Nanobody design against a luciferase-like domain-containing protein from Actinomycetes

Target sequence: MPLPSAPLRKLGFLTIGLFDETDPRRGHESTLEIIQLGEHSEGPGERLWYGGGSLGSARWAGEHGMNFLISSVVKAEGGTDFADIQQSHIHAFRAAHPDGERARVSQGLVVIPTDSATADQRARYEEYAAKRLPRTTTPQGPAGLLFSPDFVGTANEIAERLYDHAAFREVDEVAFALPFTFEHDDYVQILTDIATALGPALGWRP

Starting nanobody, with both chains numbered sequentially: EVQLVESGGGLVQAGGSLRLSCVASGILLEKTFLAWYRQPPGNERDWVATIYRDATKYADSVKGRFTVSRDNAKNTLYLQMNSLEPEDTATYYCWDLFTNIWGQGTLVTVSS

The predicted pose of the binder on its target:
Amino acid sequence: MPLPSAPLRKLGFLTIGLFDETDPRRGHESTLEIIQLGEHSEGPGERLWYGGGSLGSARWAGEHGMNFLISSVVKAEGGTDFADIQQSHIHAFRAAHPDGERARVSQGLVVIPTDSATADQRARYEEYAAKRLPRTTTPQGPAGLLFSPDFVGTANEIAERLYDHAAFREVDEVAFALPFTFEHDDYVQILTDIATALGPALGWRP
Amino acid sequence: EVQLVESGGGLVQAGGSLRLSCVASGILLEKTFLAWYRQPPGNERDWVATIYRDATKYADSVKGRFTVSRDNAKNTLYLQMNSLEPEDTATYYCWDLFTNIWGQGTLVTVSS
């Protein structure tokens, strides 16, 4: 049995909070702006967030004393396992960072809890994940990109998979990347299950 | 500064109705994920209802009796509570998932 991860302190969301239902592509653009705007936030005592998906970008963010968002899409860079690659980015970031092990990292993940899903919703979510499965094990395109698995299942099933996840064991903050093409009824179901079931299963309390 | 402020709580007789309000500042409620929670005396906070855009979801214990709604012009979240029972006695909180900000709560007491 794997050791329990540290309690999850913070949940973030990459797509849904800025999604404009009148232009679905705008939600995707807004997600990129959130990551990039972290670089421009200059509040007293606030560190900039840098989103990265490579070993080099992890080191760069660490050398510059930033907070780091580990992408749910990474360069494989000769690696074969997505979780091990994310873990290596965490290690490289913290090794380069003046705060070391205390430097803030948020892990990009794709979760789709089904605790309150209808049979139709569950079938659609499983089909969505199945179509994307090859991207999670085979590097894509000239950049050799590897994608996070889509964790579809009950909160307990997802939590068990995350507690075995090499990178998840290293963090206490996550940023959930939700599908941007689902319907409003799907989002309310998924987000409710995150708030009431998955978050608590990961030790998260608001 | 993001702030959520609940109001509308009070003492009501079983079978009665109340409408709770949650006024937001510093965020636009139209574009976020909003919930009502309640904390019965001596217990943990329990989820009551959520609203995202035009979609809503309710805990089984309140379906058909409670209705969540939002007035975008007033940046206000509402919870209409009908057919109240003593087990509905709790402090009611509004909550915004994306900022993880809670209101201070409003007490609802339902007498038998």

All structures and effects on binding were computational predictions, not measurements.

1. The predicted consequence of L97F, in the binder's CDR3 loop, was weaker binding. Leucine had rested against target F13, L191 and W204. The larger ring kept L191 and reached target A195 but left both aromatic residues, which may explain the loss. The starting sequence remained the working design.

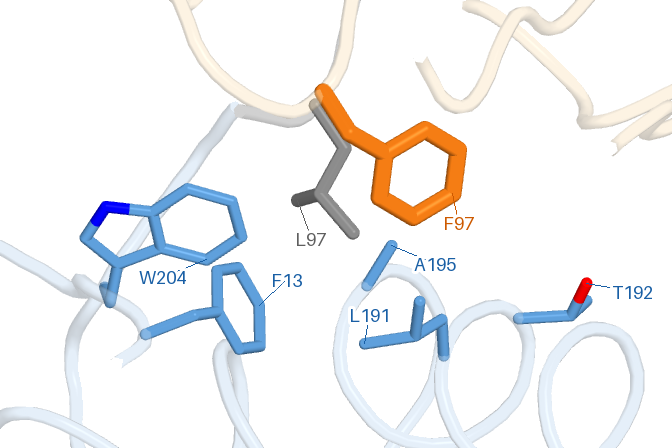
L97F, with the old side chain gray, the new one orange, and target F13, L191, A195 and W204 blue. Dashes in these pictures mark polar contacts in a single prediction; only those that persist from model to model count as bonds in the text.

2. With Y52V in CDR2, the binder was predicted to bind far worse. Tyrosine had covered target Y187 and V188, whereas the short valine reached only V188, and binder F33 lost its own contact with that residue. Poorer coverage of this hydrophobic patch was a plausible cause, and the mutant was dropped.

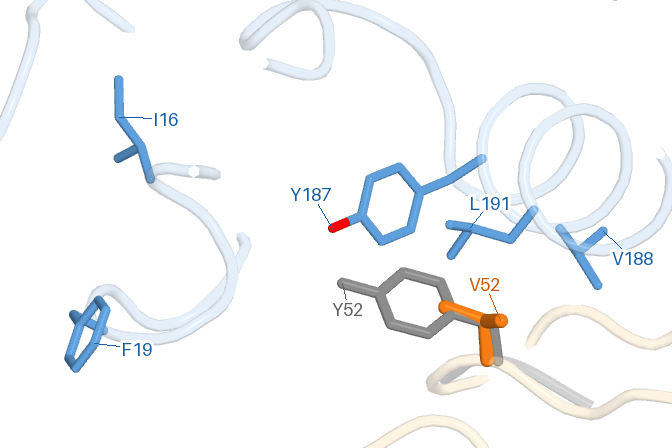
Y52V beside target F19, Y187, V188 and L191.

3. R53T, in CDR2, made essentially no difference to modelled complex formation. Arginine had lain against target H184, and threonine kept that contact while adding a hydrogen bond to it. A small polar side chain apparently served as well here as a long charged one. The working design retained R53.

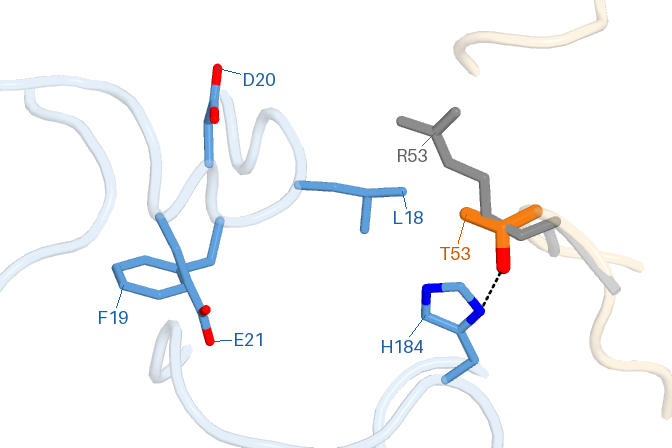
R53T near target F19, E21 and H184.

4. For K57E, in CDR2, computed binding deteriorated relative to the working design. Lysine had hydrogen-bonded to target S116 and stretched along Q189 and T192. Glutamate, shorter and oppositely charged, touched only target V188, suggesting that lysine's reach and donor group mattered. K57 stayed.

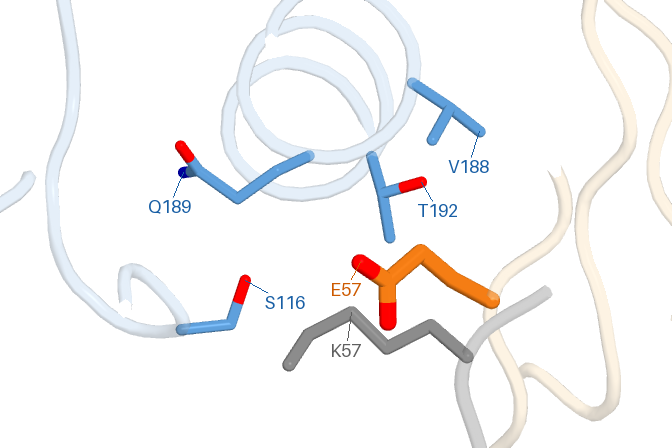
K57E with target S116, V188, Q189 and T192.

5. With Y52R+F98Y, in CDR2 and CDR3, predicted association deteriorated sharply. Arginine only grazed target V188 and L191, where tyrosine had sat against Y187 and V188. Binder Y98 kept target F13 but exchanged I16 for I35. The hydrogen bonds from binder D54 to target H184 and from binder K57 to target S116 also disappeared. Neither replacement could be blamed alone, and neither was kept.

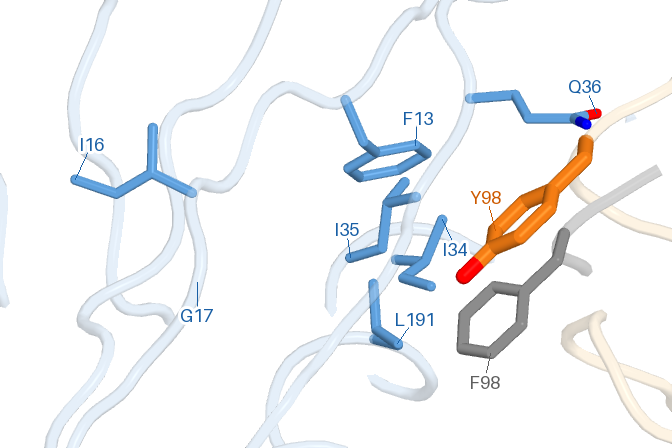
F98Y, one replacement of the pair, near target F13, I16 and I35.

6. The modelled consequence of F33A, in CDR1, was stronger binding. Phenylalanine had contacted target V188, L191 and T192, while alanine merely brushed L191. Binder K57 gained a contact with target V188. Removing a bulky ring may have let neighbouring side chains settle more comfortably, although the contacts alone did not establish why. This mutant became the working design.

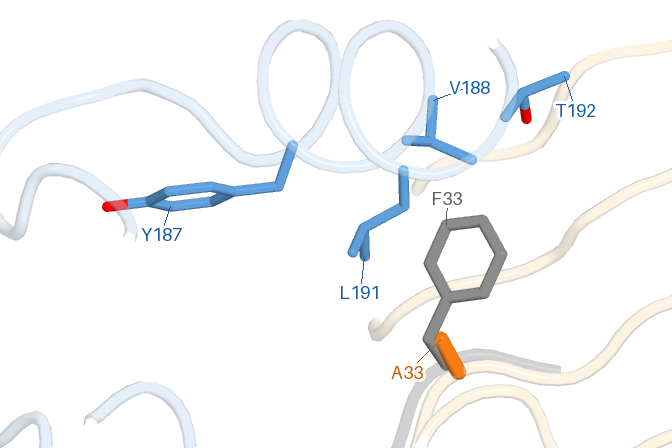
F33A facing target V188, L191 and T192.

7. With L97Y in place, the binder was expected to bind far worse. In the working design, leucine lay against target F13 and L191. The mutant could not be placed reliably on the target, so its contacts were unknown. Tyrosine's polar hydroxyl may have been hard to accommodate among those nonpolar residues. L97 was retained.

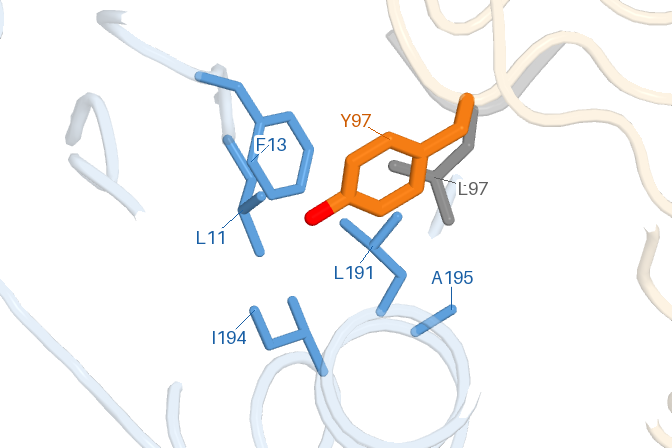
L97Y laid onto the earlier design's pose, near target F13, L191 and A195.

8. Y52N brought a large loss in predicted complex formation. In the F33A background, tyrosine spanned target I16, Y187, V188 and L191. Small, polar asparagine was probably a poor match for this hydrophobic surface, but the mutant gave no trustworthy arrangement in which to check. It was discarded.

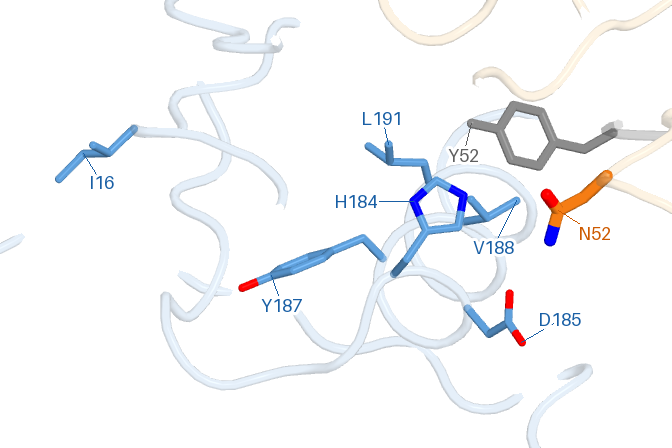
Y52N with target I16, Y187, V188 and L191.

9. For K57Y, computed binding fell far below that of the working design. Lysine had run along target V188, Q189 and T192 and hydrogen-bonded to S116. A rigid ring might not follow the path of that flexible chain, though the mutant's position on the target was too uncertain to tell. Lysine was kept.

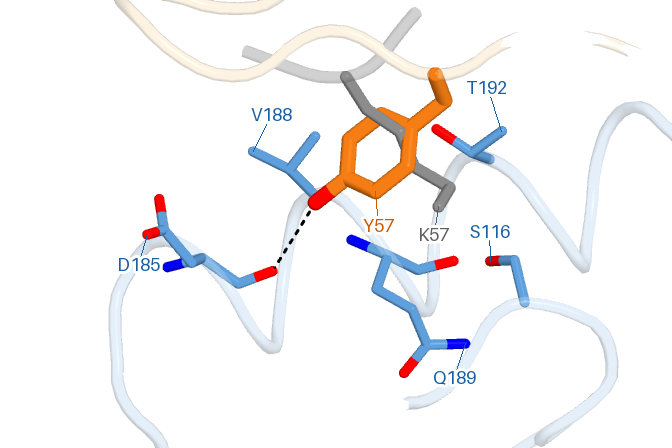
K57Y near target S116, V188, Q189 and T192.

10. With F98Y alone, modelled association deteriorated greatly. Phenylalanine had nestled among target F13, I16 and L191, and no dependable complex emerged for the mutant. Since the only addition was a hydroxyl, the cost of burying a polar group was a reasonable inference. The working design was unchanged.

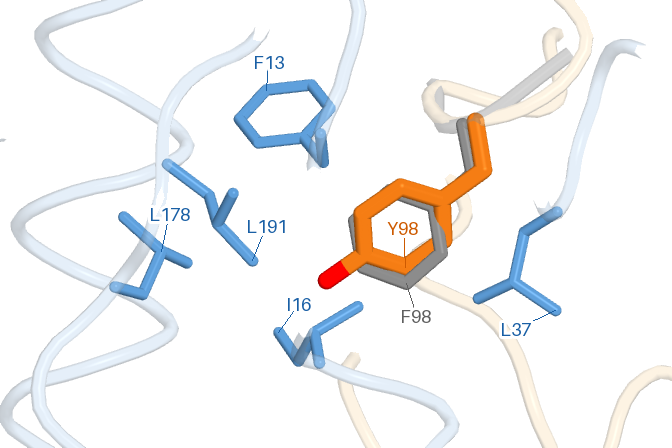
F98Y superimposed on the earlier design's pose, with target F13, I16 and L191.

11. The predicted consequence of I51F, in CDR2, was roughly preserved binding. Both isoleucine and phenylalanine only skimmed target V188, so this side chain seemed to contribute little despite lying between two interface residues. The replacement was not carried forward.

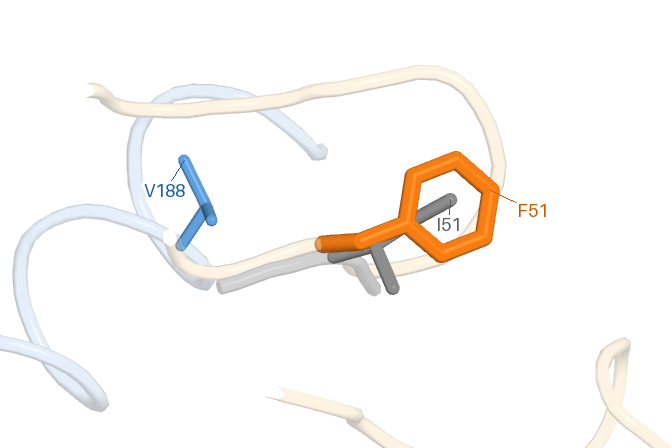
I51F beside target V188.

12. With T50I+F98L, in CDR2 and CDR3, the binder was predicted to bind worse. Isoleucine kept threonine's contact with target V188 but, lacking a hydroxyl, lost the hydrogen bond to T192. Binder L98 still met target F13 and I16 but no longer reached L191. Either loss could have contributed, and the pair was set aside.

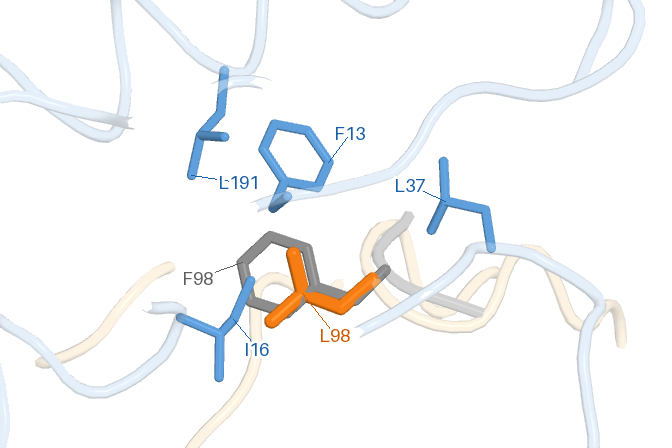
F98L, one replacement of the pair, with target F13, I16 and L191.

13. T32S+Y52V, in CDR1 and CDR2, produced a gain in computed complex formation. Binder position 32 had no persistent target contact before or after. At position 52, tyrosine's contacts with target I16, Y187, V188 and L191 gave way to valine's with F19 and V188. Y52V had fared very badly in mutant 2, so its effect apparently depended on context, whether F33A, T32S or both. Neither new replacement could be credited alone, and both joined F33A in the working design.

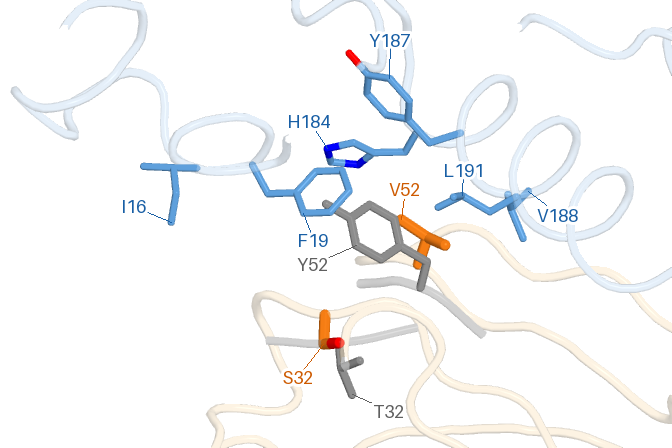
T32S+Y52V with target I16, F19, Y187, V188 and L191.

14. For T50A+N100I, in CDR2 and CDR3, predicted binding dropped steeply against the working design. Threonine had touched target V188 and hydrogen-bonded to T192, while asparagine had leaned on target P206. The mutant had no reliable placement. As in mutant 12, removing the T50 hydroxyl was a possible cause, but again a second replacement confounded it. Both were dropped.

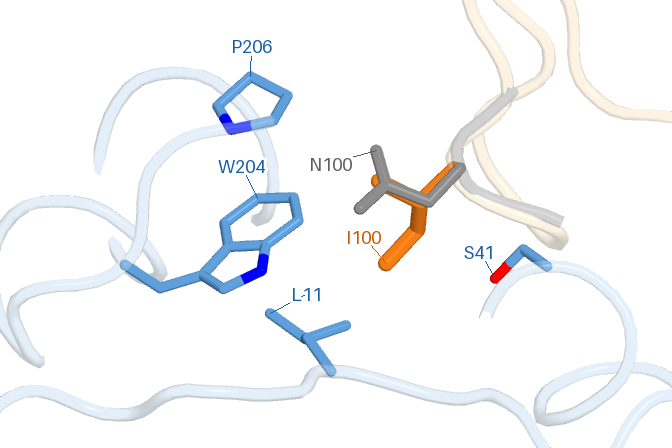
N100I laid onto the earlier design's pose, near target W204 and P206.

15. With K31T+K57Y, in CDR1 and CDR2, expected association deteriorated severely. Binder K31 had formed a salt bridge with target D20, which neutral threonine could not reproduce, and binder K57 had hydrogen-bonded to target S116. The mutant's own contacts could not be assigned with confidence. K57Y had already been very damaging alone, so the cost of K31T remained unknown. Both lysines stayed.

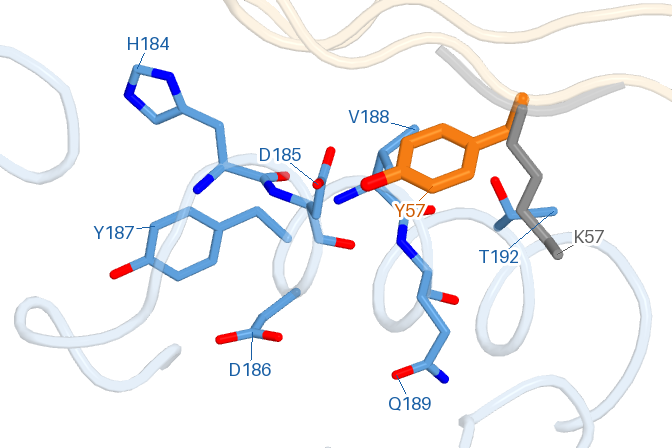
K57Y overlaid on the earlier design's pose, beside target V188, Q189 and T192.

16. The computed consequence of A55S, in CDR2, was weaker binding. Serine kept alanine's contacts with target H184, D185 and V188 and added hydrogen bonds to the side chain and backbone of D185, while binder V52 lost touch with target F19. The new bonds perhaps failed to repay that loss and the cost of stripping water from the hydroxyl. A55 was retained.

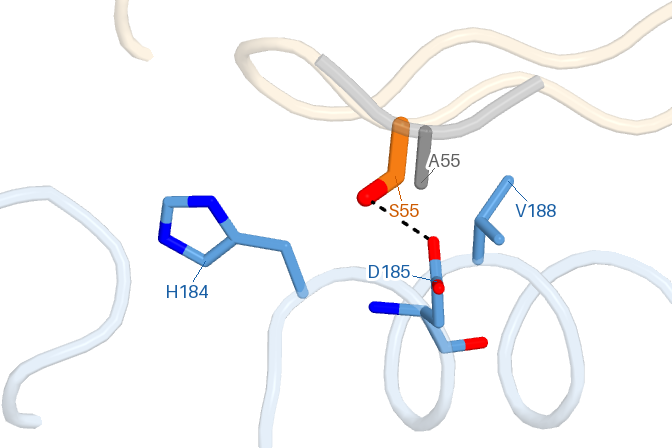
A55S against target H184, D185 and V188.

17. With L97F in place, the binder was predicted to bind better. The ring kept leucine's contacts with target F13 and L191 and added A195. Elsewhere, binder K31 settled against target D20, binder Y37 met target P206, and binder R53 formed a salt bridge with target E21. In mutant 1 the same replacement had lost target F13, so the intervening changes may have let the ring sit differently. It was carried forward.

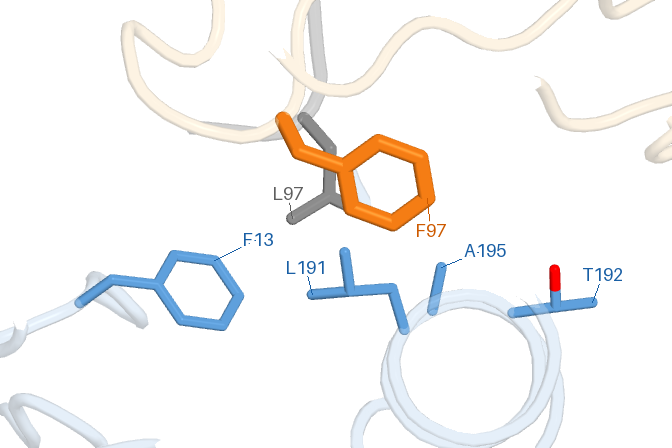
L97F with target F13, L191, T192 and A195.

The best design overall carried T32S+F33A+Y52V+L97F. It was predicted to bind far better than the starting nanobody, with a confidently modelled interface.

Final sequence: EVQLVESGGGLVQAGGSLRLSCVASGILLEKSALAWYRQPPGNERDWVATIVRDATKYADSVKGRFTVSRDNAKNTLYLQMNSLEPEDTATYYCWDFFTNIWGQGTLVTVSS

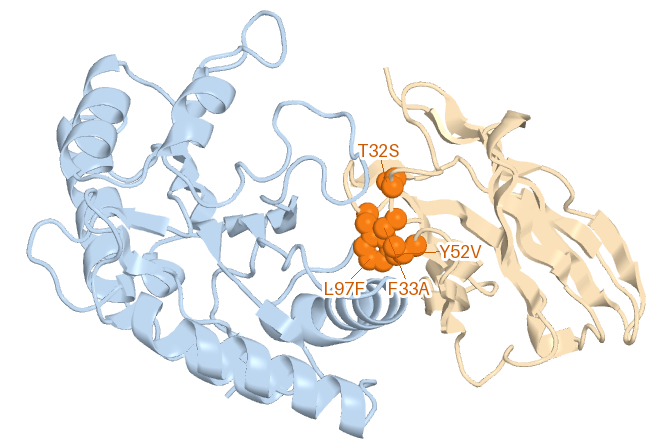
The whole final complex, with the target pale blue, the binder pale orange, and the side chains of T32S+F33A+Y52V+L97F as orange spheres.

Taken together, the predictions favored nonpolar coverage of target F13, F19 and the helical surface around V188, L191 and A195. Binder V52, F97 and F98 supplied much of it, flanked by binder W47 on target T192 and T196 and by binder Y37, W95 and W102 on target P206. Size preferences seemed coupled: alanine outperformed phenylalanine at binder position 33, valine at 52 succeeded only alongside A33 and S32, and phenylalanine at 97 only once those were all present.

Around that core, the favored design kept hydrogen bonds from binder T50, D54 and K57 to target T192, H184 and S116, respectively, and salt bridges from binder K31 and R53 to target D20 and E21. Of these, the long, flexible lysine at 57 had the clearest support from single replacements. The predictions argued against glutamate or tyrosine there, against asparagine at 52, and against hydroxyl groups introduced as serine at 55 or tyrosine at 97 or 98.